# An antibody Fv against a bacterial GIY-YIG domain-containing protein

Target sequence: MVWSLYILRCGDGTLYTGVATDVARRLGEHQAQGPKAAKYVRGRAPLELVHTREVGTRSEALKEEWRIKRLSRAQKEALLLV

Starting Fv: VH: QVQLVQSGAEVKKPGSSVKVSCKASGGSSSLPGVSWVRQAPGQGLEWMGWIMTVLNKTNYAQKFQGRVIITADESSNTAYMELNSLKSEDTAVYYCAKKTPLKIGGTVTVVSYELTIWGQGTMVTVSS VL: DIVLTQTPLSLPVSLGDQASISCRSSQSLLDINGYNSLHWYLQKPGQSPKLLIYKASNRASGVPDRFSGSGSGTDFTLKISRVEAEDLGVYFCSQDTDNRRLTFGAGTKLELK

The site on this GIY-YIG protein includes a hydrophobic C-terminal stretch (Ala78 to Val82), strand residues Arg9 and Glu48 to Val50, and a helix carrying Ala24 and Leu27. Antibody residues are marked HC for the heavy chain or LC for the light, and numbering is sequential along each chain. All structures and binding effects here are inferred by computation, not measured.

Each variant is built on the current lead and compared with it, beginning with the starting Fv.

## CDR-H2 and the light-chain loops

The HC Leu55 to Asn variant is dropped: it is predicted to bind far worse. Leucine lies against target Ile68 and Leu79, whereas the variant has no reliable placement. A polar amide probably suits this greasy patch poorly.

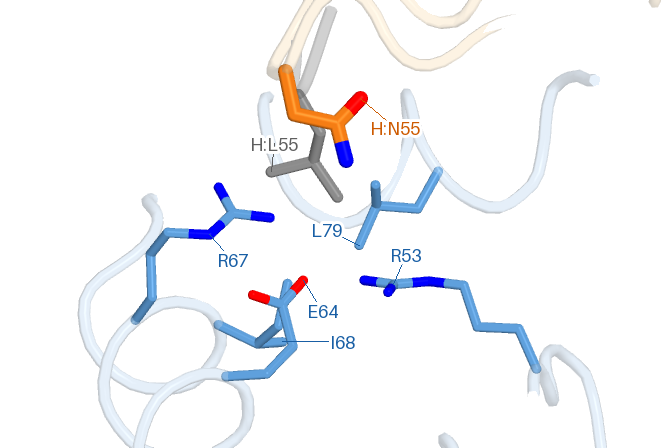
HC Leu55 to Asn near target Ile68 and Leu79, with the old side chain gray, the new one orange and target residues blue. Dashes in these pictures mark polar contacts in a single prediction; the description keeps to bonds found in a majority of the models.

LC Arg100 to Glu is expected to weaken binding. Arginine hydrogen-bonds to the backbone of target Val50 and Val82. Glutamate cannot donate such bonds and finds no lasting contact. A new bond from the HC Leu55 backbone to target Arg67 apparently does not compensate.

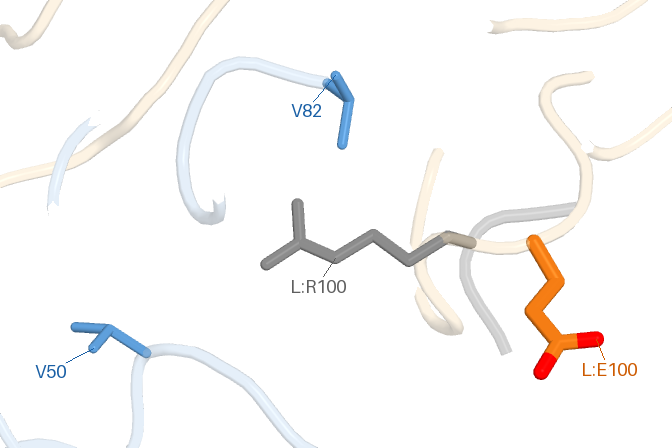
LC Arg100 to Glu beside target Val50 and Val82.

HC Met52 to Asp with HC Val111 to Tyr is predicted to underperform the current lead badly. The methionine rests on target Leu79 and Val82, and the valine grazes target Arg9 and Glu48. No convincing complex emerges, and either the added charge or the added bulk could be responsible.

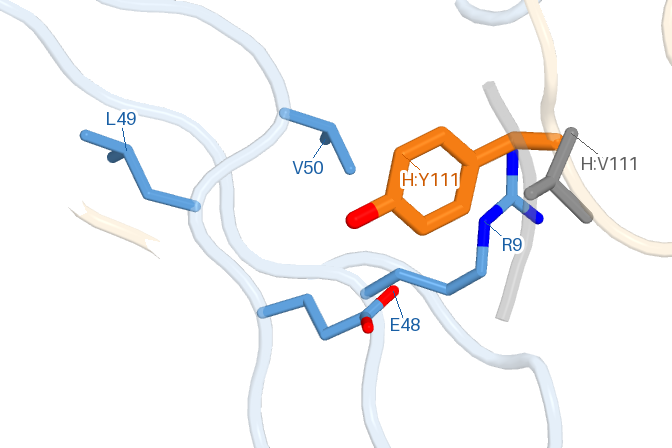
HC Val111 to Tyr near target Arg9 and Glu48.

Against the target, the form combining LC Asn33 to Trp and LC Arg100 to Leu is modelled to perform far worse. Both original residues hydrogen-bond to target backbone, the asparagine at Leu49. Removing these polar groups may matter, but the variant's position is too uncertain to tell.

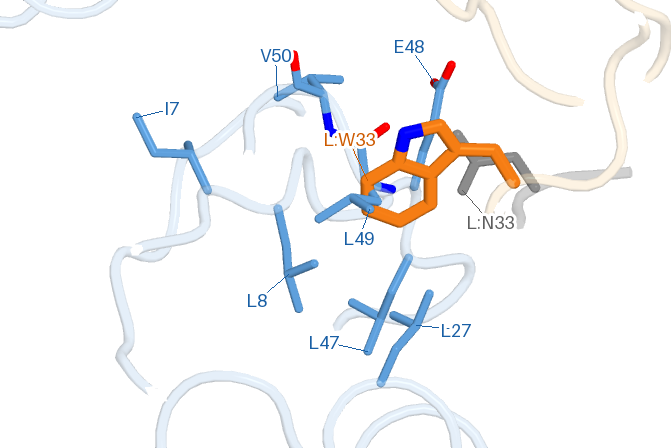
LC Asn33 to Trp, superimposed on the earlier design's pose, near target Leu27, Glu48 and Leu49.

After HC Met52 to Asn, predicted binding is reduced. Asparagine still meets target Val82 and bonds to the Ala78 backbone, but gives up target Leu79. HC Pro32 also leaves target Leu81, and HC Lys99 loses its bond to target Val82. The new bond seems a poor trade for methionine's nonpolar reach.

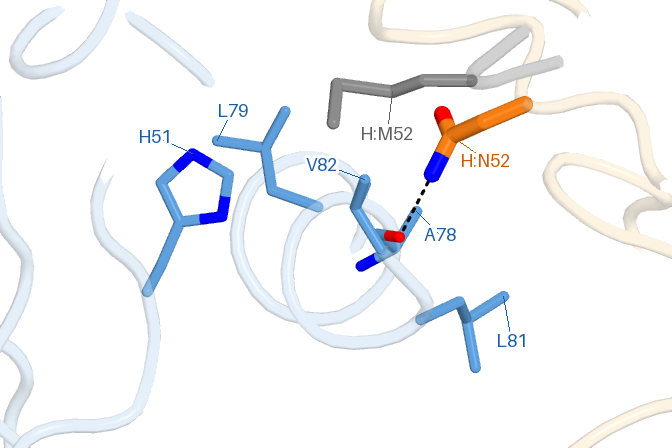
HC Met52 to Asn among target Ala78, Leu79 and Val82.

With HC Ile51 to Val and HC Leu55 to Ala, computed binding is greatly diminished. The variant cannot be placed dependably. Since the isoleucine only brushes target Val82, shortening the leucine is the likelier cause, though the pairing leaves this open.

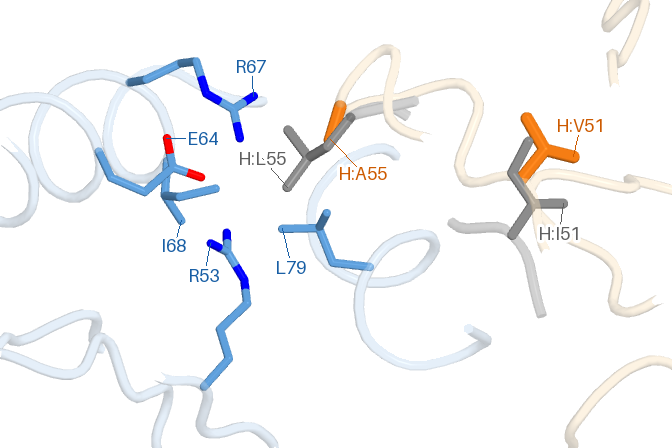
HC Leu55 to Ala and HC Ile51 to Val, with target Arg67, Ile68 and Leu79.

## The heavy-chain loops and CDR-L1

The variant with HC Val34 to Ala and HC Val110 to Pro is a keeper: predicted to bind better, it becomes the current lead. HC position 34 has no stable target contact either way, while position 110 shifts its light touch from target Glu48 to Arg9. HC Thr109 now leans on target Arg9 and LC Arg100 bonds to the target Leu79 backbone, although HC Tyr113 loses its bond to target Glu77. Proline may steady the loop, but neither change can be credited alone.

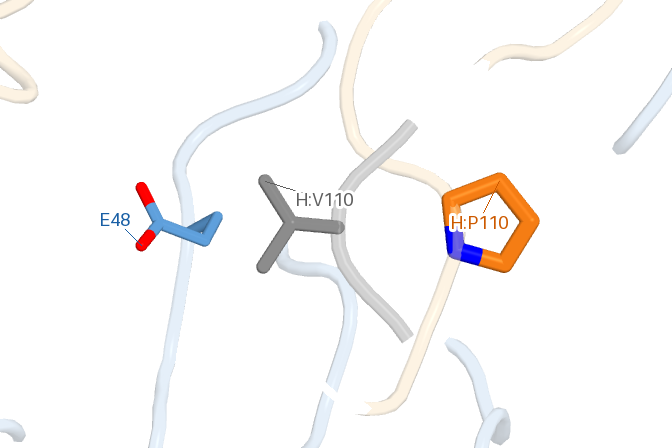
HC Val110 to Pro beside target Glu48.

HC Met52 to Val is expected to weaken binding. Valine still meets target Leu79 and Val82, but LC Arg100 loses its bond to target Leu79. Hydrophobicity alone seems insufficient, so methionine's length and flexibility may matter too.

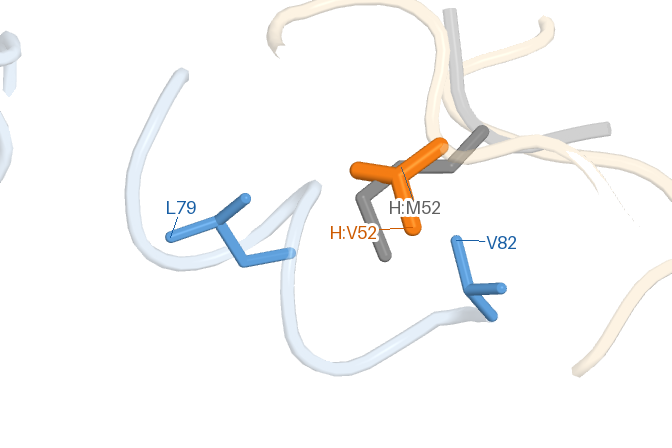
HC Met52 to Val beside target Leu79 and Val82.

Together, HC Pro32 to Leu and LC Asn33 to Ile fall far below the current lead in predicted binding. The proline sits against target Ala78 and Leu81, and the asparagine against target Glu48 and Leu49. Isoleucine's side chain cannot hydrogen-bond, but without a trustworthy bound structure the cause stays unclear.

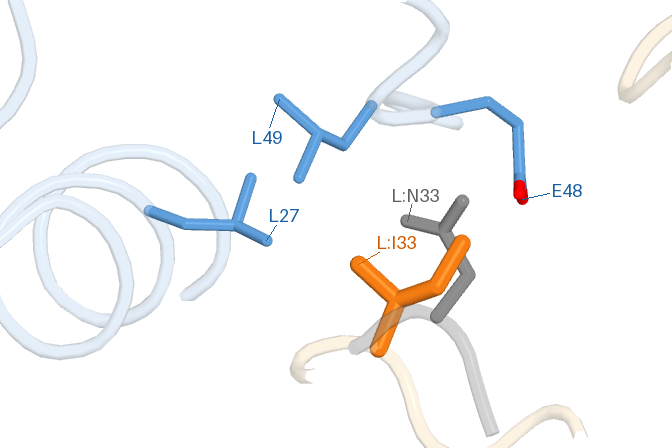
LC Asn33 to Ile near target Leu27, Glu48 and Leu49.

The form with HC Pro110 to Glu and HC Tyr113 to Leu is modelled to perform far worse than the current lead. Leucine retains target Leu80 and Leu81 but loses tyrosine's contact with target Val50 and its bond to Arg9. The glutamate lies near target Glu48, where like charges may repel, and LC Arg100 again releases target Leu79. Either change could contribute.

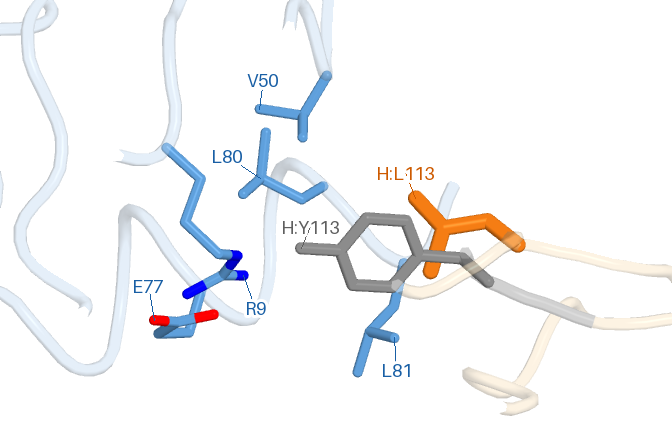
HC Tyr113 to Leu among target Arg9, Val50, Leu80 and Leu81.

After HC Pro32 to Met with HC Pro101 to Ile, predicted binding is sharply reduced. Both prolines lie by target Leu81, the second only glancingly, and the variant yields no credible arrangement. Both variants replacing HC Pro32 fare badly, which suggests that its ring matters, but neither isolates it.

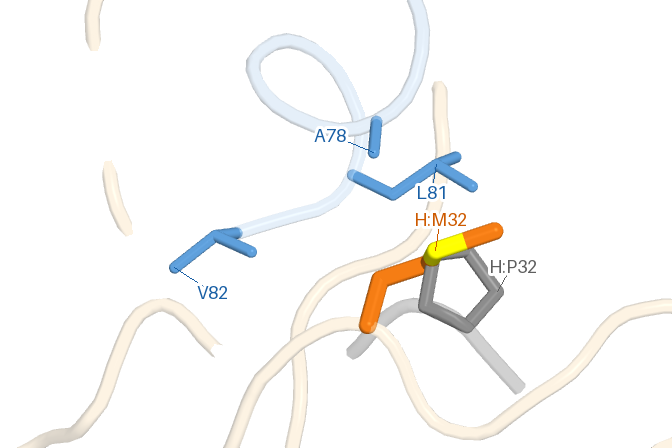
HC Pro32 to Met near target Ala78, Leu81 and Val82.

## Around target Glu48 and the neighbouring helix

With LC Tyr35 to Arg, computed binding is roughly preserved, and the current lead stays. A hydrogen bond to target Glu48 becomes a salt bridge, while LC Arg100 loses its bonds to target Val50 and Leu79. These effects may cancel.

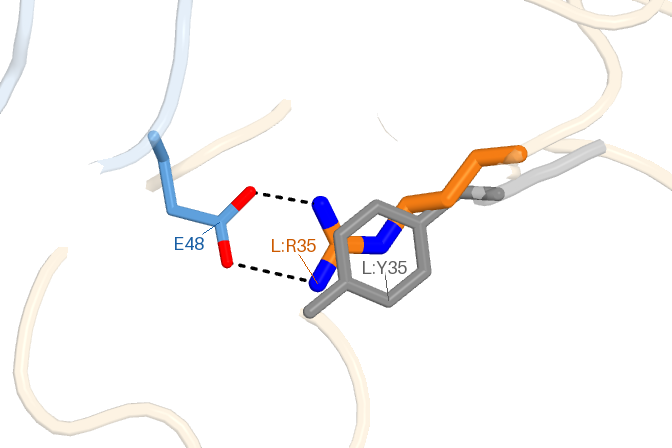
LC Tyr35 to Arg beside target Glu48.

The variant with HC Val111 to Pro and LC Ile32 to Leu brings no clear predicted gain or loss, and is not carried forward. Leucine covers target Val23, Ala24, Leu27 and Leu49 as isoleucine does, while proline loosens the contact with target Glu48. Elsewhere, a hydrogen bond to target Arg67 appears and one to target Leu79 disappears.

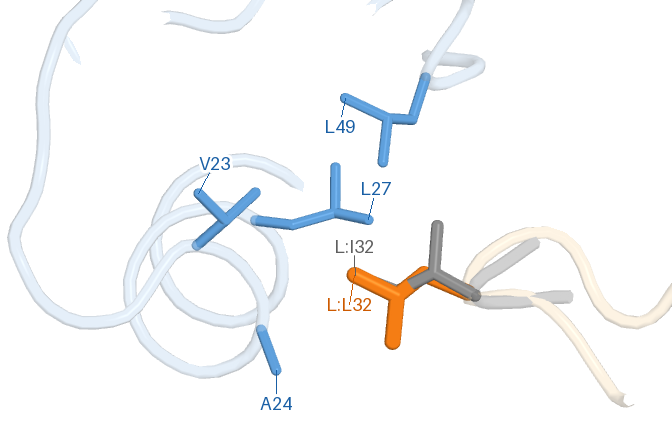
LC Ile32 to Leu among target Val23, Ala24, Leu27 and Leu49.

## Around the target's C-terminus

HC Trp50 to Gly is expected to weaken binding. The indole lies against target Val82, and glycine, having no side chain, probably leaves a gap. LC Arg100 also loses its bonds to target Val50 and Leu79, and HC Lys57 approaches the like-charged target Arg67.

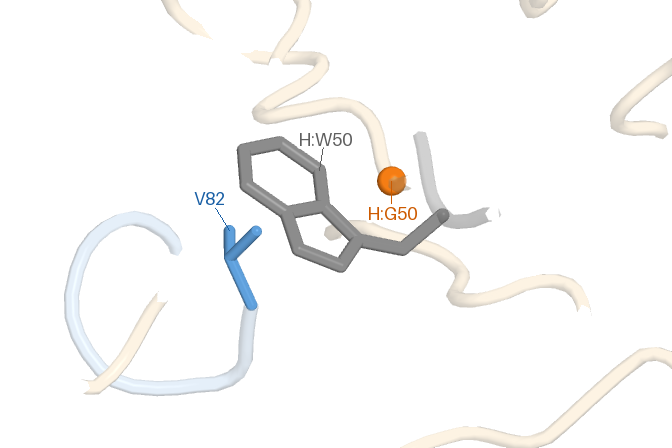
HC Trp50 to Gly beside target Val82.

HC Pro101 to Leu is predicted to outperform the current lead, and the change is kept. Proline skims target Leu81, while leucine also reaches target Arg9 and Glu77, all lightly. HC Tyr113 loses its bond to target Arg9. These contacts do not explain the gain.

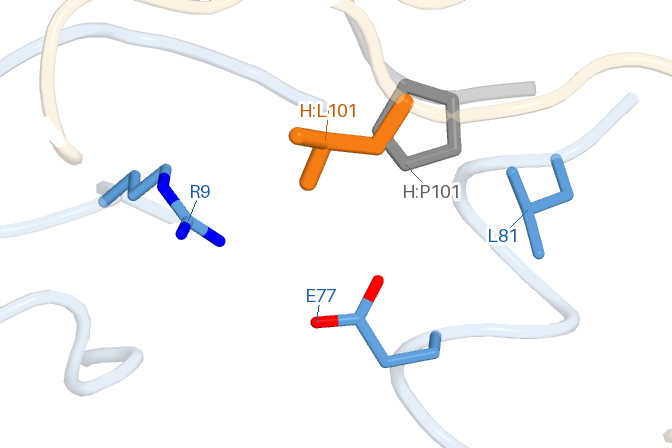
HC Pro101 to Leu near target Arg9, Glu77 and Leu81.

## The whole interface

The best design carries HC Val34 to Ala, HC Pro101 to Leu and HC Val110 to Pro. It is predicted to bind far better than the starting Fv, with moderate confidence in the modelled interface.

Its sequence: VH: QVQLVQSGAEVKKPGSSVKVSCKASGGSSSLPGASWVRQAPGQGLEWMGWIMTVLNKTNYAQKFQGRVIITADESSNTAYMELNSLKSEDTAVYYCAKKTLLKIGGTVTPVSYELTIWGQGTMVTVSS VL: DIVLTQTPLSLPVSLGDQASISCRSSQSLLDINGYNSLHWYLQKPGQSPKLLIYKASNRASGVPDRFSGSGSGTDFTLKISRVEAEDLGVYFCSQDTDNRRLTFGAGTKLELK

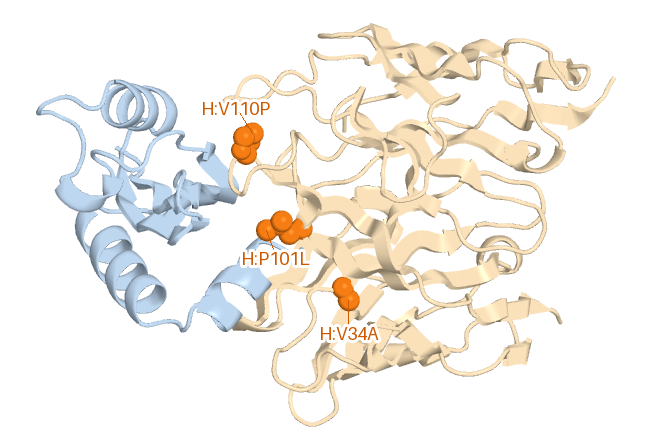
The final complex, with the target pale blue, the Fv pale orange and side chains that differ from the start as orange spheres.

The predictions favor substantial nonpolar side chains around the target's C-terminus: HC Trp50, Met52 and Leu55 covering target Leu79 and Val82, and aromatic HC Tyr113 across target Val50, Leu80 and Leu81. They also favor hydrogen-bond donors facing target backbone, as LC Asn33, LC Arg100 and the untested HC Lys99 do. At LC position 32, either isoleucine or leucine appears acceptable.

The predicted gains come from positions with little direct contact, so keep HC Leu101 and the pair HC Ala34 and Pro110. Avoid shrinking the nonpolar CDR-H2 contacts, making them polar, or reversing the charge at LC position 100.